Student: The target is an RNA methyltransferase PUA domain-containing protein from Akkermansia muciniphila, possibly just one domain: MARFFLPPSEWAAPAWELRGDEAHHAAKVLRLQQGDSCIVFDGCGRAVHAVVAEPPRSSGVLLVPGEECPPSPPWPI

The starting antibody Fv, numbered sequentially along each chain, is: VH: QVQLQQPGAELVKPGASVKVSCKASGYTSKYYVMHWVKQRPGQGLEWIGRIQALFGFTNYNQKFKGKATLTVDNSSSTAYMQLSSLTSEDSAVYYCAMQGSKYGSLLSYWGQGTTLTVSS VL: DIVMTQSQKFMSTSVGDRVSVTCKASQNINNYLAWYQQKPGQSPKALIYSASNRYSGVPDRFTGSGSGTDFTLTISNVQSEDLAEYFCQQGYTFRYTFGGGTKLEIK

Here is the predicted structure of the unmutated complex.
Amino acid sequence: MARFFLPPSEWAAPAWELRGDEAHHAAKVLRLQQGDSCIVFDGCGRAVHAVVAEPPRSSGVLLVPGEECPPSPPWPI
Amino acid sequence: QVQLQQPGAELVKPGASVKVSCKASGYTSKYYVMHWVKQRPGQGLEWIGRIQALFGFTNYNQKFKGKATLTVDNSSSTAYMQLSSLTSEDSAVYYCAMQGSKYGSLLSYWGQGTTLTVSS
Amino acid sequence: DIVMTQSQKFMSTSVGDRVSVTCKASQNINNYLAWYQQKPGQSPKALIYSASNRYSGVPDRFTGSGSGTDFTLTISNVQSEDLAEYFCQQGYTFRYTFGGGTKLEIK
């Protein structure tokens, strides 16, 4: 399953957009389609499943986040 | 102008279930999340869960798993929260609140609240 | 879950004063913090999003500040209609949490 990075600042919105190299990779290299699933991670230990919401474009790929992947413990002991 | 309409009051018996509606009007994007919030008399706000309107994805406060079930009917622009196995602890005001596409994690629009009374 | 603490449960002030409501997160939430105002008998209303941005129609006497774990809502030139309870809320995770609230009385 494809994995994409979005920085934590993008995670607040109801819908997310891959841009730049991530959008090109999703649209042109992997050829994702509307309804395809992927994983989005924030580089800080969070990851969620996401679905391609609209037909991908080279300028951007719109995602809707779904269920979270199982989290790490909230704080190491 | 976005409005969230909820029934004003529900009176139910212990052990029963209730389904609270939240009808959205005036919002034009399909990319919103409906949140539900509990407030007991004189108490603060307690987050119950959220439902993503487009695909129906849900996240719940652990405390409300098994108690609350969130659904959405996009054809009528109506979100629902079902509460099951009602007890007096469920007597509260319940708000629906919409997270739109523009203001990050903000709950921009709030319903007027539904006052649920659980009594025998 | 992320705990949001508003250590001031009650505050009393006078018209024209400046008052600050504090909110502390149990972990770093960056700027994913909102403030809400709830007047007696009413639904909550949005005031501040992303820690420091005023929501549409909110008077500029309401200002939000802070990031990370420590956040402040400041009300300058307090008005009689500011009698309300104020709640902070984190949106860093999908599982939102609210602070316990701060009730502001106007003398």
């Amino acid at each position: 399953m494809a994995r994409f990075f979005l920085p934590p600042s993008e995670w607040a919105a109801p819908a997310w957009e891959l841009r730049g190299d991530e959008a090109h990779h999703a649209a042109k290299v992997l050829r994702l389609q509307q309804g395809d699933s992927c994983i989005v991670f924030d580089g800080c230990g969070r990851a969620v499943h996401a679905v391609v919401a609209e037909p991908p474009r080279s300028s951007g790929v719109l995602l809707v986040p779904g269920e979270e992947c199982p989290p790490s413990p909230p704080w190491p002991i | 102008q976005v409005q969230l309409q909820q029934p004003g009051a529900e009176l139910v018996k212990p052990g029963a279930s209730v389904k609270v509606s939240c009808k959205a009007s005036g919002y034009t994007s399909k990319y919103y999340v409906m949140h539900w919030v509990k407030q007991r008399p004189g108490q603060g706000l307690e987050w119950i869960g959220r439902i993503q309107a487009l695909f129906g994805f849900t996240n719940y406060n652990q405390k409300f798993k098994g108690k609350a079930t969130l659904t959405v009917d996009n054809s009528s622009s109506t979100a629902y929260m079902q509460l099951s196995s009602l007890t007096s602890e469920d007597s509260a005001v319940y708000y629906c609140a919409m997270q739109g596409s523009k203001y990050g994690s903000l709950l921009s629009y709030w319903g007027q609240g539904t006052t649920l009374t659980v009594s025998s | 879950d992320i705990v949001m603490t508003q250590s001031q449960k009650f505050m009393s002030t006078s018209v024209g004063d400046r008052v600050s409501v504090t909110c502390k997160a149990s972990q770093n939430i960056n700027n994913y913090l909102a403030w809400y105002q709830q007047k007696p008998g009413q639904s909550p209303k949005a005031l501040i999003y992303s820690a420091s941005n005023r929501y549409s129609g909110v008077p500029d006497r309401f200002t939000g500040s802070g990031s990370g774990t420590d956040f402040t809502l400041t009300i300058s030139n307090v008005q009689s209609e500011d009698l309300a309870e104020y709640f902070c809320q984190q949106g860093y995770t999908f599982r939102y949490t609210f602070g316990g609230g701060t009730k502001l009385e106007i003398k």

Where do they meet?

Tutor: At a largely hydrophobic site, including target strand residues Trp16, Val51 and Val64 and the Ala12 to Ala15 loop. All structures and outcomes here are computed, not measured.

Student: Do proline in place of heavy-chain Ser105 and methionine in place of light-chain Tyr32 weaken or strengthen association? The serine grazes target Ala12; the tyrosine contacts target Pro8, Ser9 and Ala12, with backbone hydrogen bonds to the first two.

Tutor: They are predicted to strengthen it, making this the current lead. Proline still grazes Ala12, and methionine lies against Ser9 and Ala12 without hydrogen bonds. The contacts don't explain the gain, and neither substitution earns sole credit.

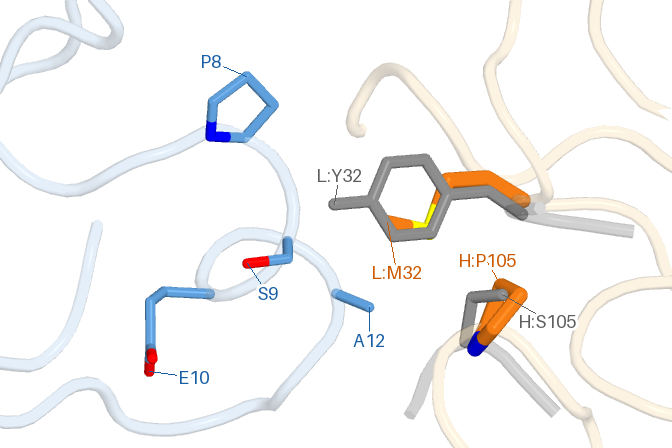
Light-chain Met32 and heavy-chain Pro105 (orange) replace tyrosine and serine (gray) near target Pro8, Ser9 and Ala12 (blue). Here and below, any dashes link polar atoms that lie close in one sampled model; the text goes by what most predictions agree on, which may be fewer bonds.

Student: What happens with serine in place of heavy-chain Phe57, which covers target Val51, Val64, Pro65 and Gly66 from CDR-H2?

Tutor: Predicted binding decreases sharply, so the lead stays. No reliable pose emerges; serine is probably too small and polar for that patch.

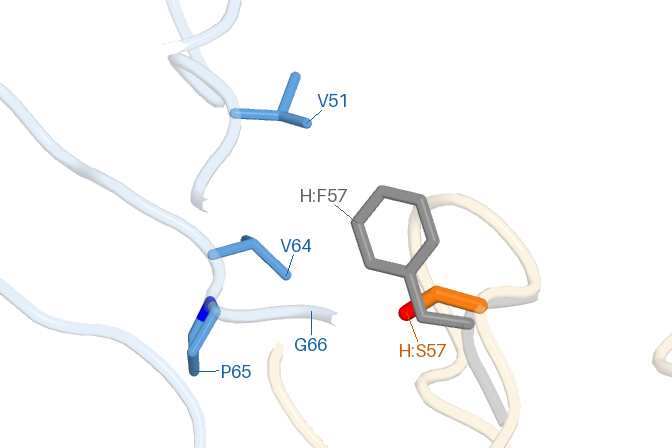
Serine in place of heavy-chain Phe57, with target Val51, Val64 and Pro65.

Student: Would asparagine in place of heavy-chain Phe57, plus tryptophan in place of heavy-chain Gly100, which brushes target Pro14, disrupt binding?

Tutor: Yes, severely, in the prediction, and the pose is uncertain. Losing phenylalanine could suffice, so tryptophan's effect is unknown.

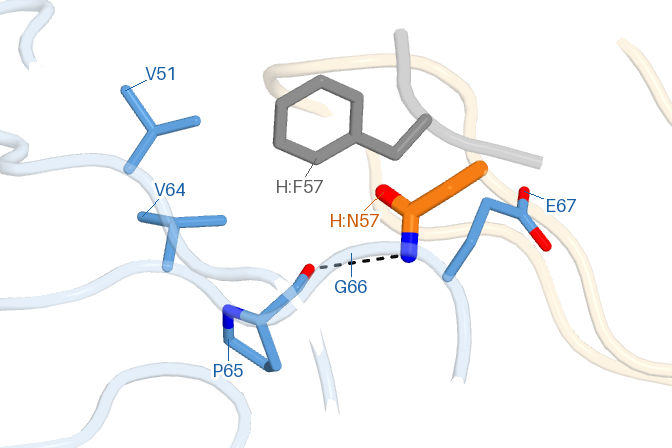
Asparagine in place of heavy-chain Phe57, with target Val51, Val64 and Pro65.

Student: Heavy-chain Tyr31, in CDR-H1, contacts target Ala15, Ala53, Leu62 and Val64 and hydrogen-bonds to Glu54. Histidine in its place would impair recognition. True?

Tutor: True, modelled recognition is impaired. Histidine keeps the hydrogen bond but loses Ala53 and Val64, suggesting that tyrosine's broader packing matters.

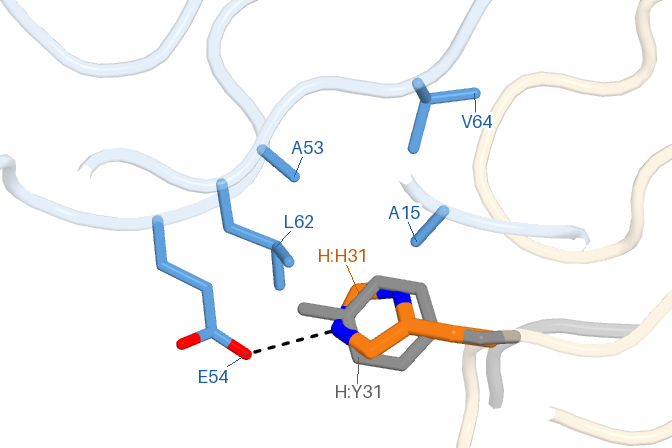
Histidine in place of heavy-chain Tyr31, with target Ala53, Glu54 and Val64.

Student: How does tyrosine in place of heavy-chain Val33, which rests on target Pro14, compare with the current lead?

Tutor: It probably matches the lead and isn't kept. Tyrosine still meets Pro14. Light-chain Phe94 gains target Trp11 while heavy-chain Gln99 loses Pro14, perhaps an even trade.

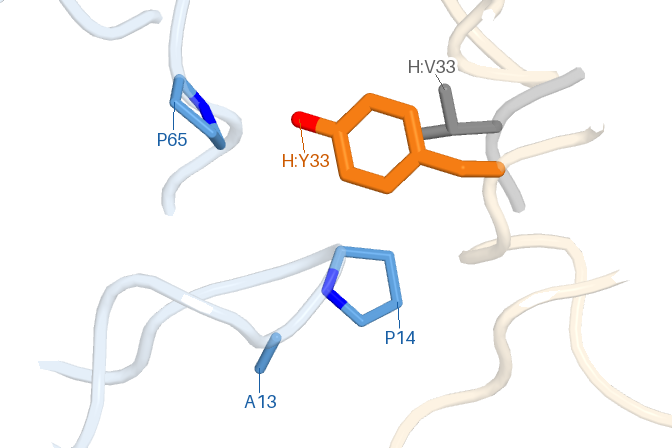
Tyrosine in place of heavy-chain Val33, with target Pro14.

Student: Light-chain Tyr92, in CDR-L3, lies against target Arg46 and hydrogen-bonds to it through its own backbone. Does aspartate in its place weaken or strengthen association?

Tutor: It weakens predicted association. Aspartate hardly reaches Arg46, light-chain Met32 loses its packing, and heavy-chain Lys30 loses a salt bridge to target Glu54. Opposite charge apparently cannot replace the ring.

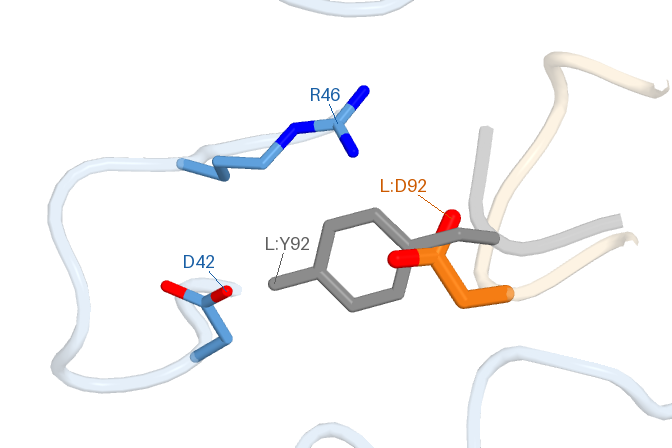
Aspartate in place of light-chain Tyr92, with target Asp42 and Arg46.

Student: What happens with isoleucine in place of heavy-chain Leu54, which skims target Ala53 and Val64?

Tutor: Computed binding stays put, as does the lead. Isoleucine settles against Val64, perhaps offset by lost contacts from heavy-chain Lys30 to target Glu54 and light-chain Met32 to target Ala12.

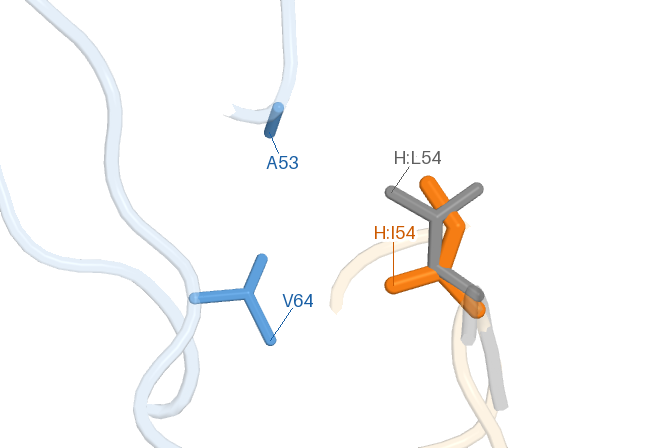
Isoleucine in place of heavy-chain Leu54, with target Ala53 and Val64.

Student: Would isoleucine in place of heavy-chain Gln52, a CDR-H2 contact with target Val64, disrupt binding?

Tutor: Yes, predicted binding is badly disrupted, with no dependable pose. A branched, nonpolar side chain may fit poorly here, despite the neighbouring valine.

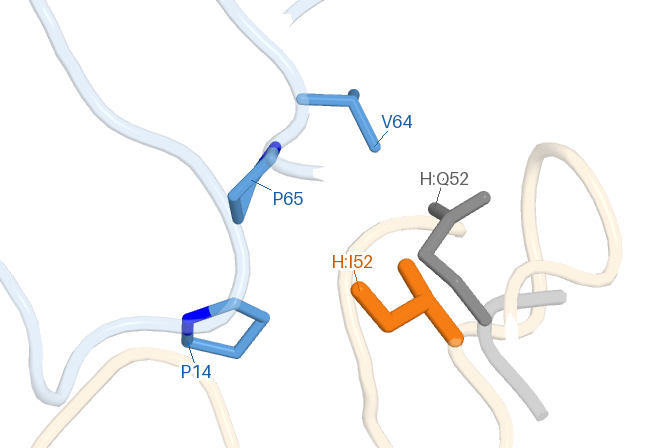
Isoleucine in place of heavy-chain Gln52, with target Pro14, Val64 and Pro65.

Student: Arginine in place of light-chain Tyr92, the partner of target Arg46, would impair recognition. True?

Tutor: True, it is expected to. Arginine forms a salt bridge with target Asp42 but sits near the positive Arg46. Repulsion may contribute, though both charged replacements share the loss of aromatic packing.

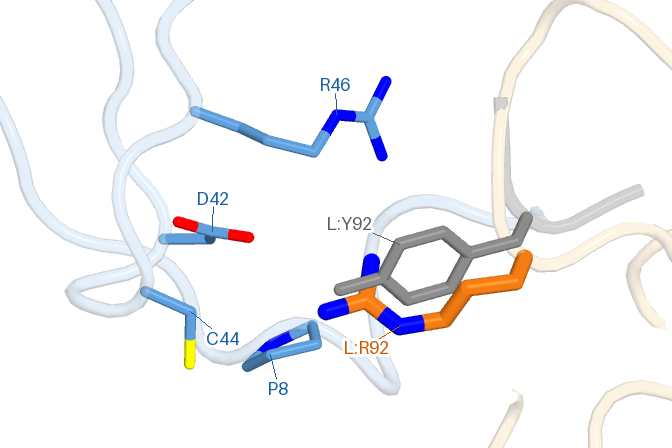
Arginine in place of light-chain Tyr92, with target Asp42 and Arg46.

Student: Evaluate tryptophan in place of heavy-chain Tyr31 with alanine in place of heavy-chain Gln52. Both original residues contact target Val64.

Tutor: The pair probably underperforms the current lead by far. With no trustworthy pose and two sensitive positions changed, the blame cannot be divided.

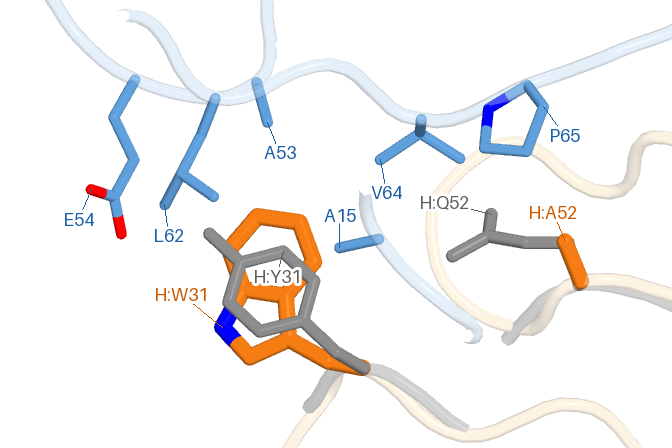
Tryptophan and alanine in place of heavy-chain Tyr31 and Gln52, with target Glu54 and Val64.

Student: Do leucine in place of heavy-chain Gln52 and tyrosine in place of light-chain Phe94 weaken or strengthen association? The glutamine meets target Val64; the phenylalanine, target Trp16, Val48, Pro65 and Glu68.

Tutor: They greatly weaken modelled association, leaving the pose unresolved. Leucine may repeat isoleucine's problem, so this round says little about tyrosine.

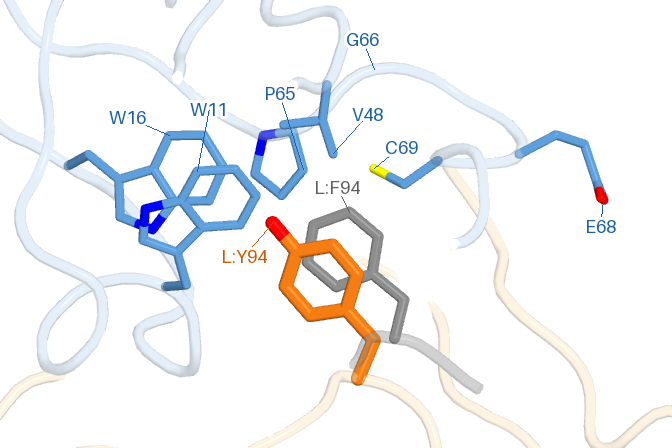
Tyrosine in place of light-chain Phe94, with target Trp16, Val48 and Pro65.

Student: What happens with glutamine in place of heavy-chain Asn59, which just reaches target Gly66 from CDR-H2?

Tutor: Predicted binding increases, and this becomes the current lead. Glutamine brushes target Gly66, Glu67 and Glu68. Its extra reach may help, although such light contacts explain little.

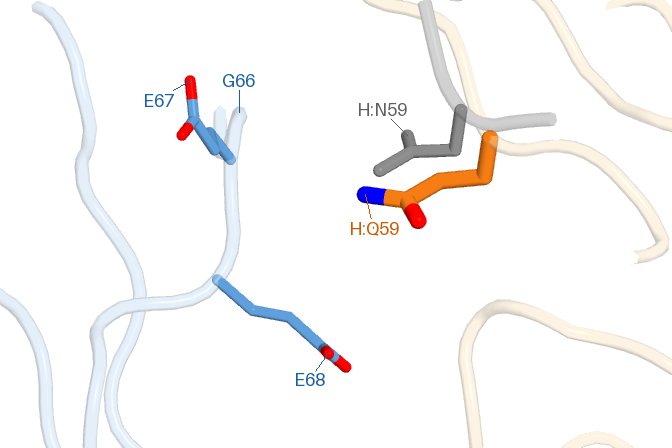
Glutamine in place of heavy-chain Asn59, with target Gly66, Glu67 and Glu68.

Student: Would tryptophan in place of heavy-chain Phe55, which sits on target Val51, Ala53 and Val64, disrupt binding?

Tutor: Yes, computed binding falls steeply. Tryptophan touches the same residues, while heavy-chain Pro105 loses packing against target Ala12. The larger ring may shift the fit, but the contacts hardly explain so large a drop.

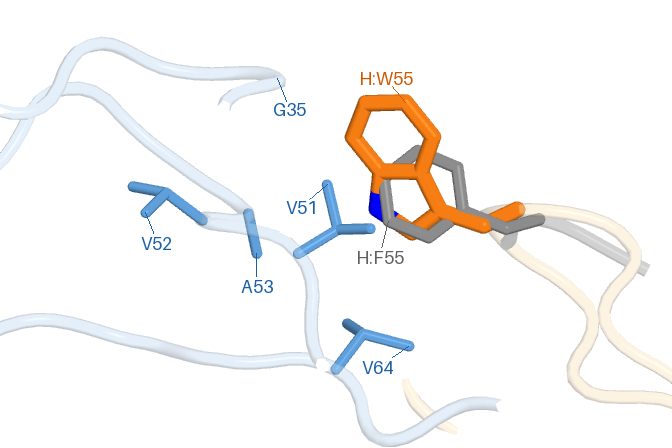
Tryptophan in place of heavy-chain Phe55, with target Val51, Ala53 and Val64.

Student: Glutamine in place of heavy-chain Ser101, which grazes target Ala13 and Pro14 from CDR-H3, would impair recognition. True?

Tutor: Not true; predicted recognition improves, and this becomes the current lead. Glutamine packs against target Ala15 and hydrogen-bonds to its backbone, while light-chain Arg95 gains a salt bridge with target Glu68. The longer side chain probably spans a gap that serine cannot.

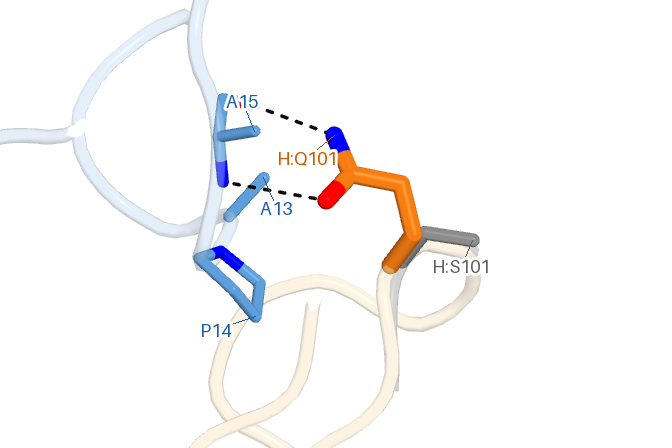
Glutamine in place of heavy-chain Ser101, with target Ala13, Pro14 and Ala15.

Student: Evaluate isoleucine in place of heavy-chain Tyr31 with methionine in place of heavy-chain Gln101. The originals hydrogen-bond to target Glu54 and Ala15, respectively.

Tutor: This probably falls far below the current lead. Both newcomers contact target Pro14 and Ala15, and heavy-chain Leu54 gains target Ala53. However, both hydrogen bonds, most of tyrosine's packing and the light-chain Arg95 salt bridge disappear, which likely costs more.

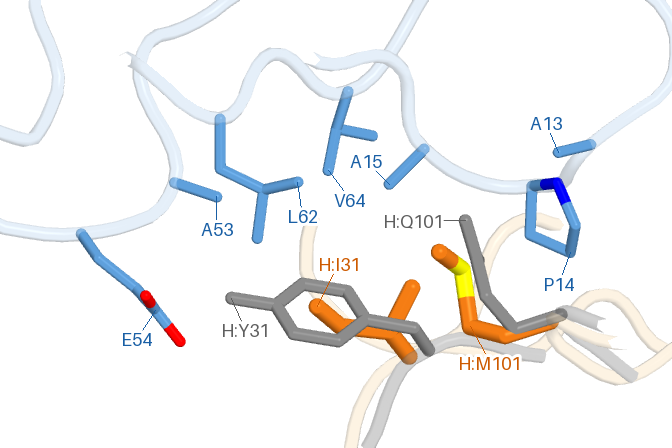
Isoleucine and methionine in place of heavy-chain Tyr31 and Gln101, with target Pro14, Ala15 and Glu54.

Student: Does aspartate in place of heavy-chain Gln52, against target Val64, weaken or strengthen association?

Tutor: Neither, by prediction, so glutamine stays. Aspartate keeps the Val64 contact, though the light-chain Arg95 salt bridge goes. Given the isoleucine, alanine and leucine rounds, polarity may matter more than length here.

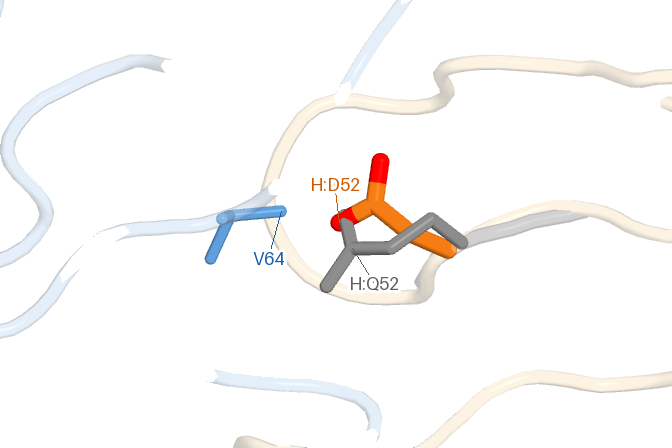
Aspartate in place of heavy-chain Gln52, with target Val64.

Student: What happens with leucine in place of heavy-chain Gly100, beside target Pro14, and aspartate in place of light-chain Tyr92, against target Arg46?

Tutor: Expected binding decreases greatly. Leucine only skims Pro14. Aspartate forms a salt bridge with Arg46, but light-chain Met32 loses target Ser9 and light-chain Arg95 loses target Glu68. Aspartate alone hurts an earlier lead; leucine may add to the damage, but is never isolated.

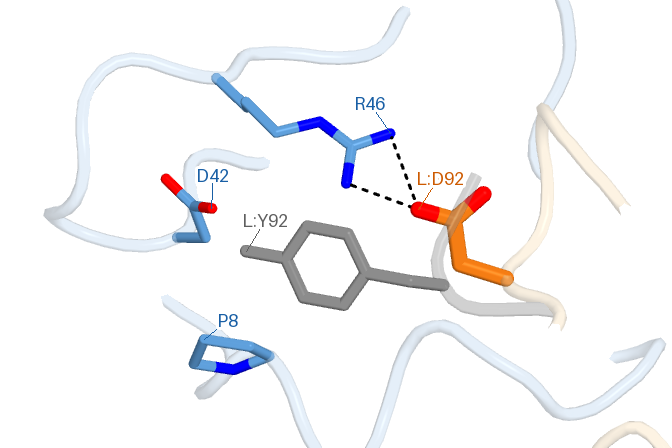
Aspartate in place of light-chain Tyr92, with target Pro8, Asp42 and Arg46.

Student: Which design ranks best overall?

Tutor: The one carrying heavy-chain Gln59, Gln101 and Pro105 with light-chain Met32, predicted to bind far better than the start: VH: QVQLQQPGAELVKPGASVKVSCKASGYTSKYYVMHWVKQRPGQGLEWIGRIQALFGFTQYNQKFKGKATLTVDNSSSTAYMQLSSLTSEDSAVYYCAMQGQKYGPLLSYWGQGTTLTVSS VL: DIVMTQSQKFMSTSVGDRVSVTCKASQNINNMLAWYQQKPGQSPKALIYSASNRYSGVPDRFTGSGSGTDFTLTISNVQSEDLAEYFCQQGYTFRYTFGGGTKLEIK

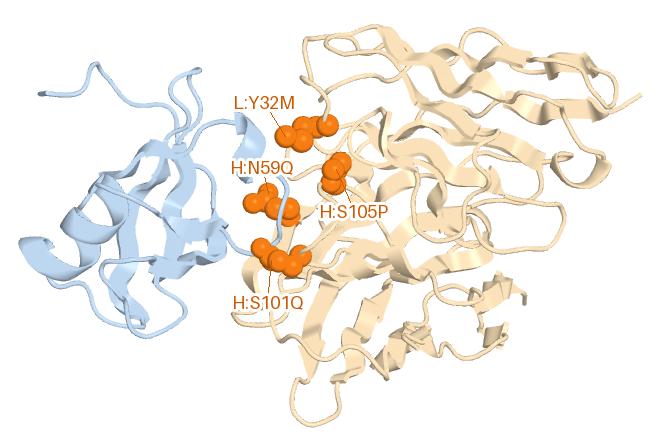
The final complex, with the target pale blue, the binder pale orange and the changed side chains as orange spheres.

Student: What does this target want from a binder?

Tutor: The predictions favor aromatic rings over its hydrophobic strands: heavy-chain Tyr31, Phe55 and Phe57 around target Val64. Light-chain Tyr92 suits target Arg46, and light-chain Phe94 covers target Trp16, though it is never varied alone.

They also favor a polar residue at heavy-chain position 52 and glutamines at heavy-chain 59 and 101, the latter joining heavy-chain Gln99 in hydrogen-bonding to the target loop's backbone. Light-chain Met32 and heavy-chain Pro105 are supported only as a pair.

They argue against shrinking heavy-chain Tyr31 or Phe57, enlarging heavy-chain Phe55, or putting a charge at light-chain 92, even when it offers a salt bridge. Bulk at heavy-chain Gly100 remains suspect but unproven.